# Mutating an antibody Fv against a four helix bundle protein

The target was a bacterial four helix bundle protein: MEMKDGLEELRFYKMALELWDLCWGDTEILRKDFRGMEIAKQLIRSCGSISANIEEGYGRGFGKEYPHFLRIARGSARESKGWYQRSKFLLAADSINERCNTLDALIAMITKSIETLENKKR

The starting Fv: VH: QITLKESGPTLVKPTQTLTLTCTVSGFDMTHYGVNWIRQPPGKALEWLGVIRHNGGTNYNAAFMSRLTITKDNSKNQVVLTMNNMDPVDTATYYCARDNLPVPLLPFGYWGQGTLVTVSS VL: DIQMTQSPSSLSASVGDRVTITCKASQDIDDLLAWYQQKPGKAPKLLIYDASLRVTGVPDRFSGSGYGTDFTFTISSLQPEDIATYFCQQSYGNTATFGQGTKLEIK

Backbone model:
């Protein structure tokens, strides 16, 4: 199990990728309603930005740039949560709750990673 | 609503093979792992193993020689098979889903548990 | 194989007290530690994961901290409904190991 890329070992990165796969299925449902299509476009953008910004920050190294991109990823996670909440008329309540639980965990794990990288305790 | 339910309760004689089925609802097993955990009466929880989203398995080393976990995504079923049962294997057996869609994160959703008694 | 040693094994406290339970890992597990509450006859309930992250809906009086080998679970003001056995659990290295539990009783 000695995978070479350290990014692939990050738990919140793996979670962001799994969220994207779940979002893919959710947006198949949403796109069938004209209002849901607009939510689907926003979710594709915001959910995709979570993993993409983790990737961008990791590729630039662990200096000042990495926490910056993690903050952008966290912002995208917060935005995605909002769009899932606004999907309540089109997605099952259990699905929305599950996605929001995952997004809350992403936000928490990314926040903890930023704190560790910046060596701050407050 | 996410639910897991173990088959049983079950009475098994020493040396026999235990088979338990966990029926799941409200989530897709292609995105979440399902674990088996047991608790002997009055004792600590013991993790037995997991079948991950992709069908891969991890087992507790203490049980791996006699333990198999399989699943059928289309039937929403996870099956535990444990060979050569002994009275010390008497316990409540739980199936539990990982809390998040990343393998082996803590177990956020549990079945009610099923008593397995191993008695001659 | 990672061993989890939990202490104390039991304790009694009064409503309103601050309660602290500790868990020690036999090796460094980063922050990959969870805390569960189990009431008699019921399945365990996950309260905290990654040492300090509360599951949605878990009251603020429950908290956790730690990194490496030494972990602490705290109930800031004990309530009658908090009577239960509490377990820690590590999830490092694609395995899970539970502590032996702490039985919490009201005086």
């Amino acid at each position: 199990m000695e995978m070479k890329d350290g990014l692939e070992e990050l738990r919140f990165y793996k979670m962001a990728l799994e969220l994207w796969d779940l979002c893919w299925g959710d947006t198949e449902i949403l796109r069938k309603d004209f209002r849901g299509m607009e939510i689907a476009k926003q979710l594709i953008r915001s959910c995709g930005s979570i993993s993409a910004n983790i990737e961008e920050g990791y590729g630039r190294g662990f200096g000042k740039e990495y926490p910056h991109f993690l903050r952008i990823a966290r912002g995208s996670a917060r935005e995605s949560k909002g769009w899932y909440q606004r999907s309540k008329f089109l997605l099952a309540a259990d699905s929305i709750n599950e996605r929001c639980n995952t997004l809350d965990a992403l936000i928490a794990m990314i926040t903890k990673s930023i704190e560790t990288l910046e060596n701050k305790k407050r | 609503q996410i639910t897991l339910k173990e088959s049983g309760p079950t009475l098994v004689k020493p040396t026999q093979t235990l088979t338990l089925t966990c029926t799941v609802s409200g989530f897709d097993m292609t995105h979440y792992g399902v674990n088996w955990i047991r608790q002997p009466p009055g004792k600590a929880l013991e993790w037995l193993g997991v079948i991950r989203h992709n069908g891969g398995t991890n087992y507790n080393a203490a049980f791996m020689s006699r333990l198999t976990i399989t699943k059928d995504n289309s039937k929403n079923q996870v099956v535990l098979t444990m060979n050569n049962m002994d009275p010390v294997d008497t316990a409540t057996y739980y199936c539990a889903r990982d809390n998040l869609p990343v393998p082996l994160l803590p177990f956020g959703y549990w079945g009610q548990g099923t008593l397995v008694t191993v008695s001659s | 194989d990672i061993q989890m040693t939990q202490s104390p094994s039991s304790l009694s406290a009064s409503v309103g007290d601050r309660v602290t339970i500790t868990c020690k890992a036999s090796q460094d597990i980063d922050d990959l530690l969870a805390w569960y509450q189990q009431k008699p006859g019921k399945a365990p309930k996950l309260l905290i994961y990654d040492a300090s992250l509360r599951v949605t809906g878990v009251p603020d009086r429950f908290s956790g901290s730690g990194y490496g080998t030494d972990f602490t679970f705290t109930i800031s003001s004990l309530q009658p409904e908090d009577i239960a056995t509490y377990f820690c659990q590590q999830s490092y290295g694609n395995t899970a190991t539970f502590g032996q539990g702490t039985k919490l009783e009201i005086k």

All structures and binding outcomes here were predicted by computer, not measured.

## Trial 1: H:V102A, H:Y109G, L:L32G, L:L53I

Four contacting residues changed (H: and L: mark the heavy and light chains, target residues have no prefix, and each chain is numbered sequentially). H:V102 had packed against M15, H:Y109 had hydrogen-bonded to E98, and L:L32 and L:L53 had rested on R11 and A108, respectively.

The model expected binding to fall, so the starting design remained the current lead. The variant could not be placed reliably. Shortening three side chains probably removed useful contacts, though no single mutation could be blamed.

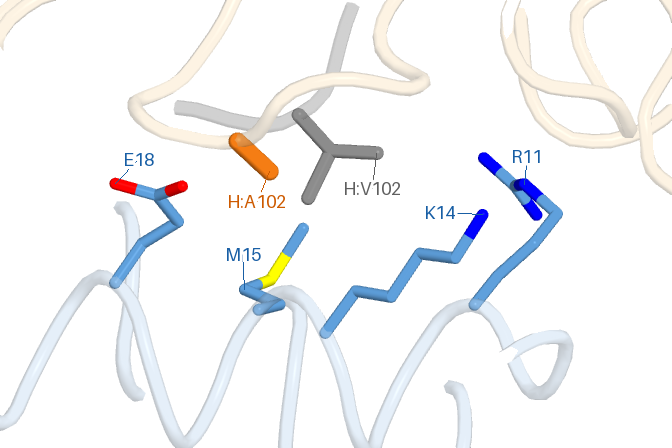
H:V102A near R11, K14, M15 and E18, with the old side chain gray, the new one orange and target residues blue. Only one of the repeated predictions is pictured each time, with dashes for its possible hydrogen bonds; the text goes by what most predictions agree on, which may be fewer bonds.

## Trial 2: H:N99R, H:L100N, L:L32D, L:Y49F

In CDR-H3, H:N99 had grazed N101, while H:L100 had packed against M15 and A105. L:L32 had touched R11, and framework residue L:Y49 had touched M109.

Predicted binding was lower than the current lead's, and no dependable pose emerged. Making two leucines polar may have cost nonpolar packing.

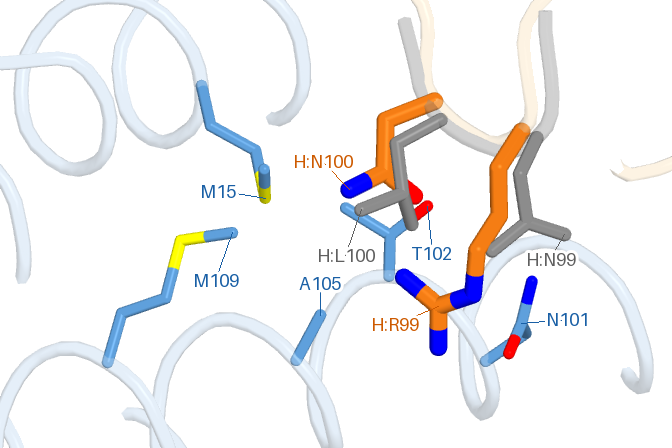
H:L100N and H:N99R, overlaid on the earlier pose, with M15, N101, T102, A105 and M109.

## Trial 3: H:N54D

H:N54, in CDR-H2, had made no lasting contact with the target.

With aspartate there, the interaction was predicted to be disfavoured, and the current lead stayed. The variant's placement was uncertain, and the contacts offered no explanation.

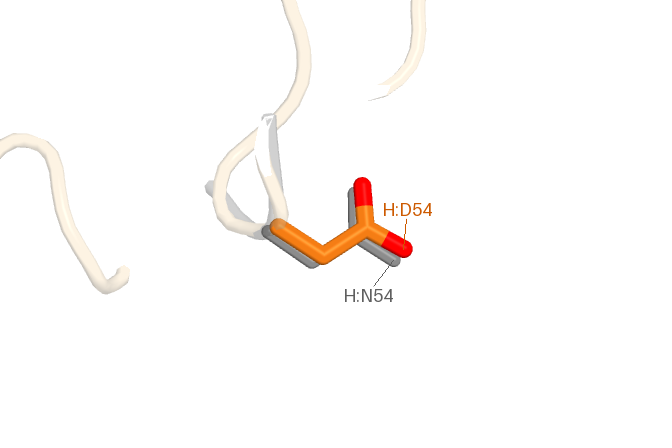
H:N54D, with no target residue close enough to draw.

## Trial 4: H:N99L, H:L104T, H:P106Y

All three mutations lay in CDR-H3. H:N99 had only brushed N101, and the other two residues had lacked stable contacts.

All told, the variant was predicted to bind far more strongly, and it became the current lead. H:L99 packed against N101, H:T104 grazed R11, and H:Y106 found no steady partner. Elsewhere, H:I2 gained contacts with D94 and H:Y32 with L22, while H:Y109 lost its bond to E98, L:L32 its packing on R11, and L:D50 its backbone bond to K112. Leucine's fuller packing may have helped, as may a loop reshaped by removing proline; the trial could not separate them.

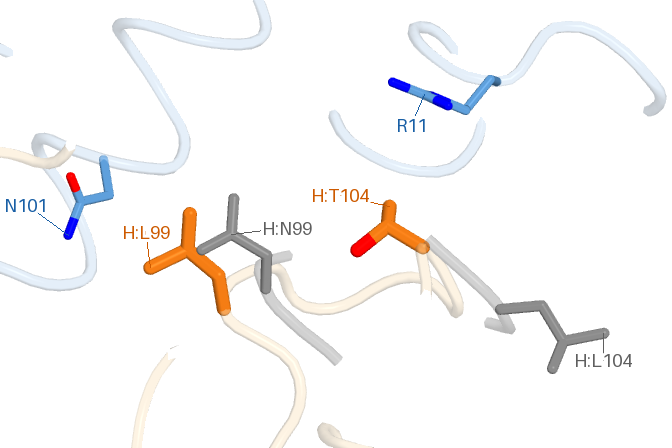
H:N99L and H:L104T with R11 and N101.

## Trial 5: H:L100Y, L:Y49N, L:L53R

H:L100 had nestled among M15, N101, T102 and A105. L:Y49 had lain against A105, and L:L53 against A108.

Modelled binding suffered, so the mutations were dropped. H:Y100 kept only M15 and A105, L:N49 had no stable contact, and L:R53 shifted to A105. H:I2 lost D94, and L:T56 lost a backbone hydrogen bond to N101. Tyrosine perhaps fitted this patch less snugly than leucine, but the polar light-chain replacements could also have been responsible.

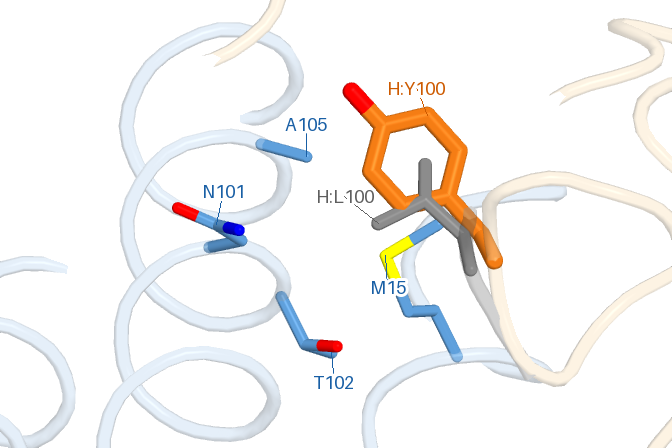
H:L100Y with M15, N101, T102 and A105.

## Trial 6: H:Y32G

H:Y32, in CDR-H1, had packed against L22.

The predicted interface was far worse than the current lead's, with no reliable pose. Glycine probably sacrificed the ring's packing and may also have loosened the loop.

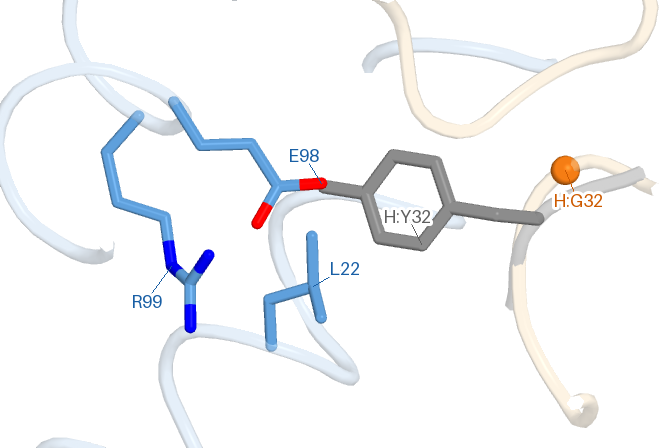
H:Y32G with L22, E98 and R99.

## Trial 7: H:L100S, H:P101G, L:D31S, L:Y49L

H:L100 had covered the patch around M15, and H:P101 had touched E18, L22 and T102. L:D31 had formed a salt bridge with K112, and L:Y49 had rested on A105.

The model expected binding to fall sharply from the current lead's and found no convincing placement. Stripping nonpolar surface from neighbouring CDR-H3 residues was a plausible cause, though not isolated here.

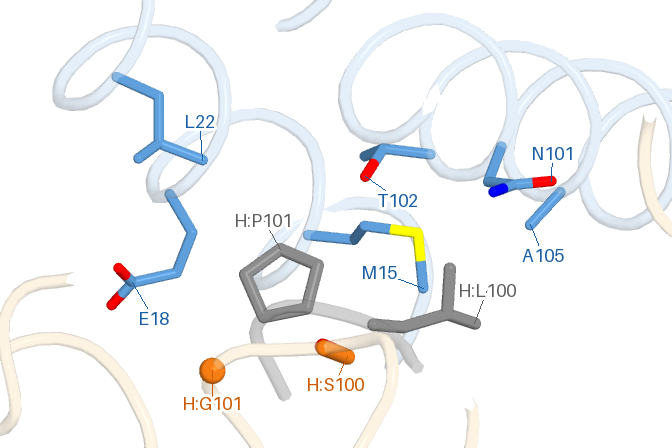
H:L100S and H:P101G, overlaid on the earlier pose, with M15, E18, L22, N101, T102 and A105.

## Trial 8: H:Y32N, H:R97K, H:L99N, L:D31S

H:Y32 had packed against L22 and H:L99 against N101. Salt bridges had joined H:R97 to E98 and L:D31 to K112.

Computed binding was much lower than the current lead's, and the pose was unresolved. Both asparagines offered less packing surface, and lysine, though still positive, lacks arginine's forked hydrogen-bonding group. Any of these might have contributed.

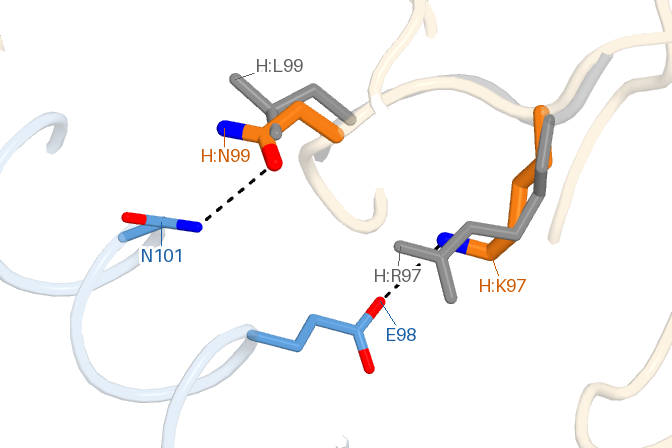
H:L99N and H:R97K with E98 and N101.

## Trial 9: H:Y32N

This time the tyrosine lying against L22 was changed to asparagine alone.

The interaction was predicted to be strongly disfavoured, with no trustworthy pose, and the current lead stayed. This mutation alone could therefore produce a large loss like that of trial 8. Since neither glycine nor asparagine could replace tyrosine, its large aromatic side chain probably mattered.

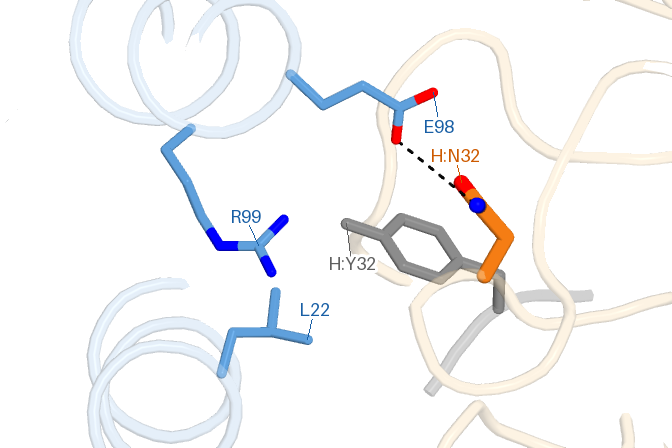
H:Y32N with L22, E98 and R99.

## Trial 10: H:N54D, H:P103S, L:D31S, L:N94S

Of these residues, only L:D31 in CDR-L1 had consistently engaged the target, through its salt bridge with K112.

Overall, the variant was expected to bind more strongly, and all four mutations entered the current lead. L:S31 hydrogen-bonded to K112, suggesting that a neutral polar partner sufficed there. The other three still made no lasting contact. H:Y109 bonded to and packed against E98, and L:T56 met N97, while H:I2 lost D94 and L:Y49 lost A105. The gain may have come from a resettled interface, but no one mutation could be credited.

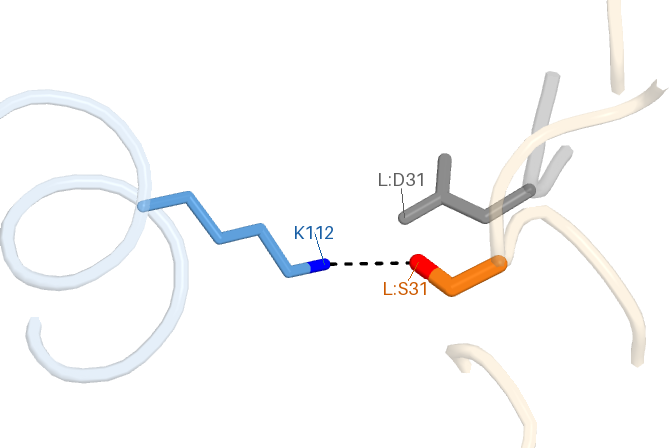
L:D31S with K112.

## Trial 11: H:D54N

This mutation restored the original asparagine in place of H:D54, which had lacked a steady target partner.

Predicted binding suffered badly, so aspartate was kept. H:N54 had no stable contact either, yet H:H31 lost D21 and H:Y109 lost E98. Aspartate had thus hurt the starting design but helped this one. Its effect apparently depended on the surrounding sequence, through a route that direct contacts did not reveal.

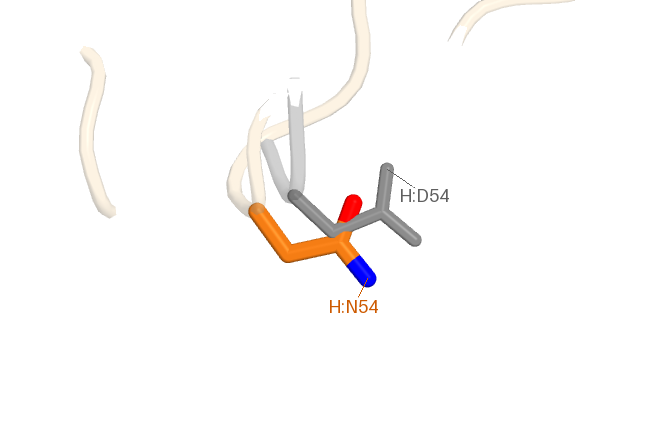
H:D54N, with no target residue near enough to show.

## Trial 12: L:G93D

L:G93, in CDR-L3, had made no persistent contact with the target.

The modelled interface was better than the current lead's, and the variant took its place. L:D93 also lacked a steady partner, so the contacts left the gain unexplained. A less flexible loop or a longer-range charge effect was possible.

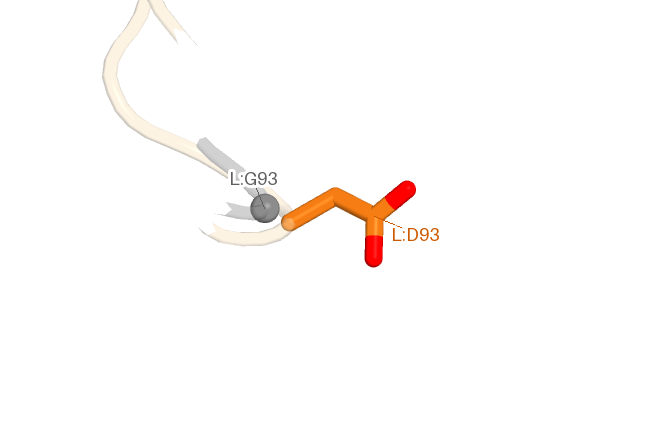
L:G93D, with no target residue within drawing range.

## Trial 13: H:L100S

H:L100 had packed against M15, N101 and A105.

The model expected binding to drop steeply from the current lead's and could not settle on a pose. Small, polar serine probably could not cover this largely nonpolar patch. Asparagine and tyrosine had also appeared here in poorer variants, consistent with a preference for leucine's shape and hydrophobicity.

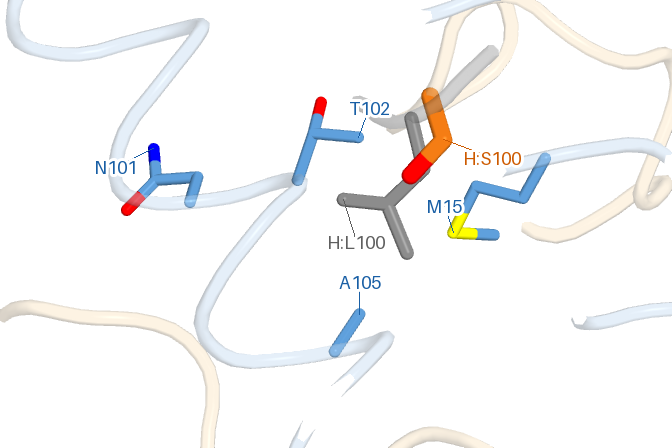
H:L100S with M15, N101, T102 and A105.

## Trial 14: H:H31V, H:H53Y, H:L100A, H:S103Y

H:H31 had hydrogen-bonded to E18 and packed against D21 and L22, while H:H53 had brushed E18. H:L100 had covered M15, N101 and A105, and H:S103 had lacked a stable contact.

Predicted binding was far lower than the current lead's, with no reliable placement. Alanine was probably too short to replace leucine, and valine could not supply histidine's side-chain hydrogen bond, but the four effects were inseparable.

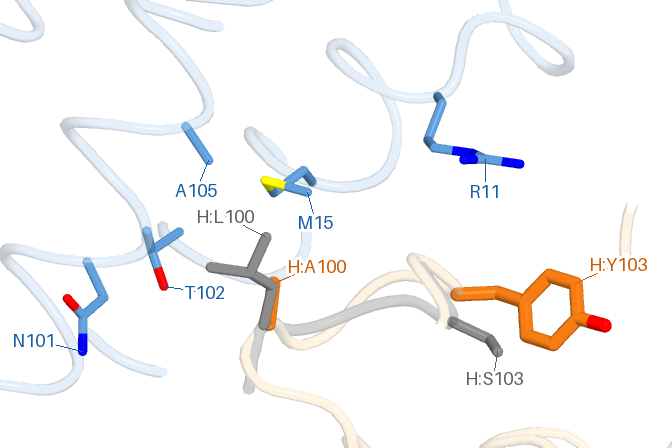
H:L100A and H:S103Y, overlaid on the earlier pose, with R11, M15, N101, T102 and A105.

## The final design and what the target wants

The best design came from trial 12 and carried H:N54D, H:N99L, H:P103S, H:L104T, H:P106Y, L:D31S, L:G93D and L:N94S. Its predicted binding was far better than the starting design's, with moderate confidence in the interface.

Final sequence: VH: QITLKESGPTLVKPTQTLTLTCTVSGFDMTHYGVNWIRQPPGKALEWLGVIRHDGGTNYNAAFMSRLTITKDNSKNQVVLTMNNMDPVDTATYYCARDLLPVSTLYFGYWGQGTLVTVSS VL: DIQMTQSPSSLSASVGDRVTITCKASQDIDSLLAWYQQKPGKAPKLLIYDASLRVTGVPDRFSGSGYGTDFTFTISSLQPEDIATYFCQQSYDSTATFGQGTKLEIK

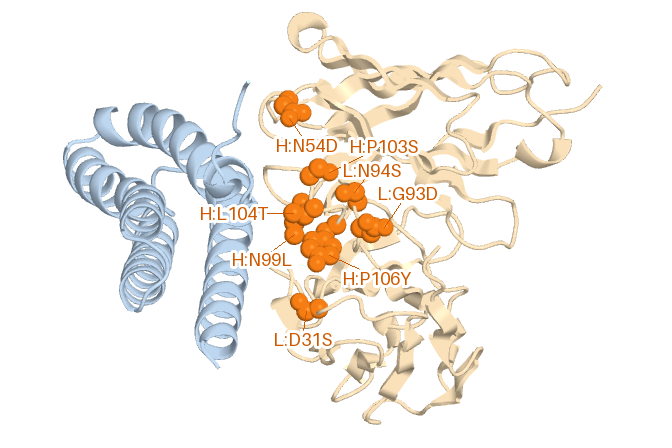
The final complex, with the target pale blue, the binder pale orange and side chains that differ from the start as orange spheres.

The predictions favoured a nonpolar CDR-H3 stretch against the target's helices: H:L99 on N101, H:L100 on M15, N101 and A105, H:P101 on E18 and T102, and H:V102 on K14 and M15. Beside it, they favoured aromatic H:Y32 on L22. Among these positions, single mutations supported only H:L100 and H:Y32.

Around this core, the favoured design met charged residues with polar partners: H:R97, H:Y32 and H:Y109 at E98, H:H31 at E18, and L:S31 and L:D50 at K112. H:D54 and L:D93 helped without steady contacts, though the former's benefit depended on the background. Above all, the predictions argued against small side chains, polar or otherwise, in place of H:Y32 or H:L100.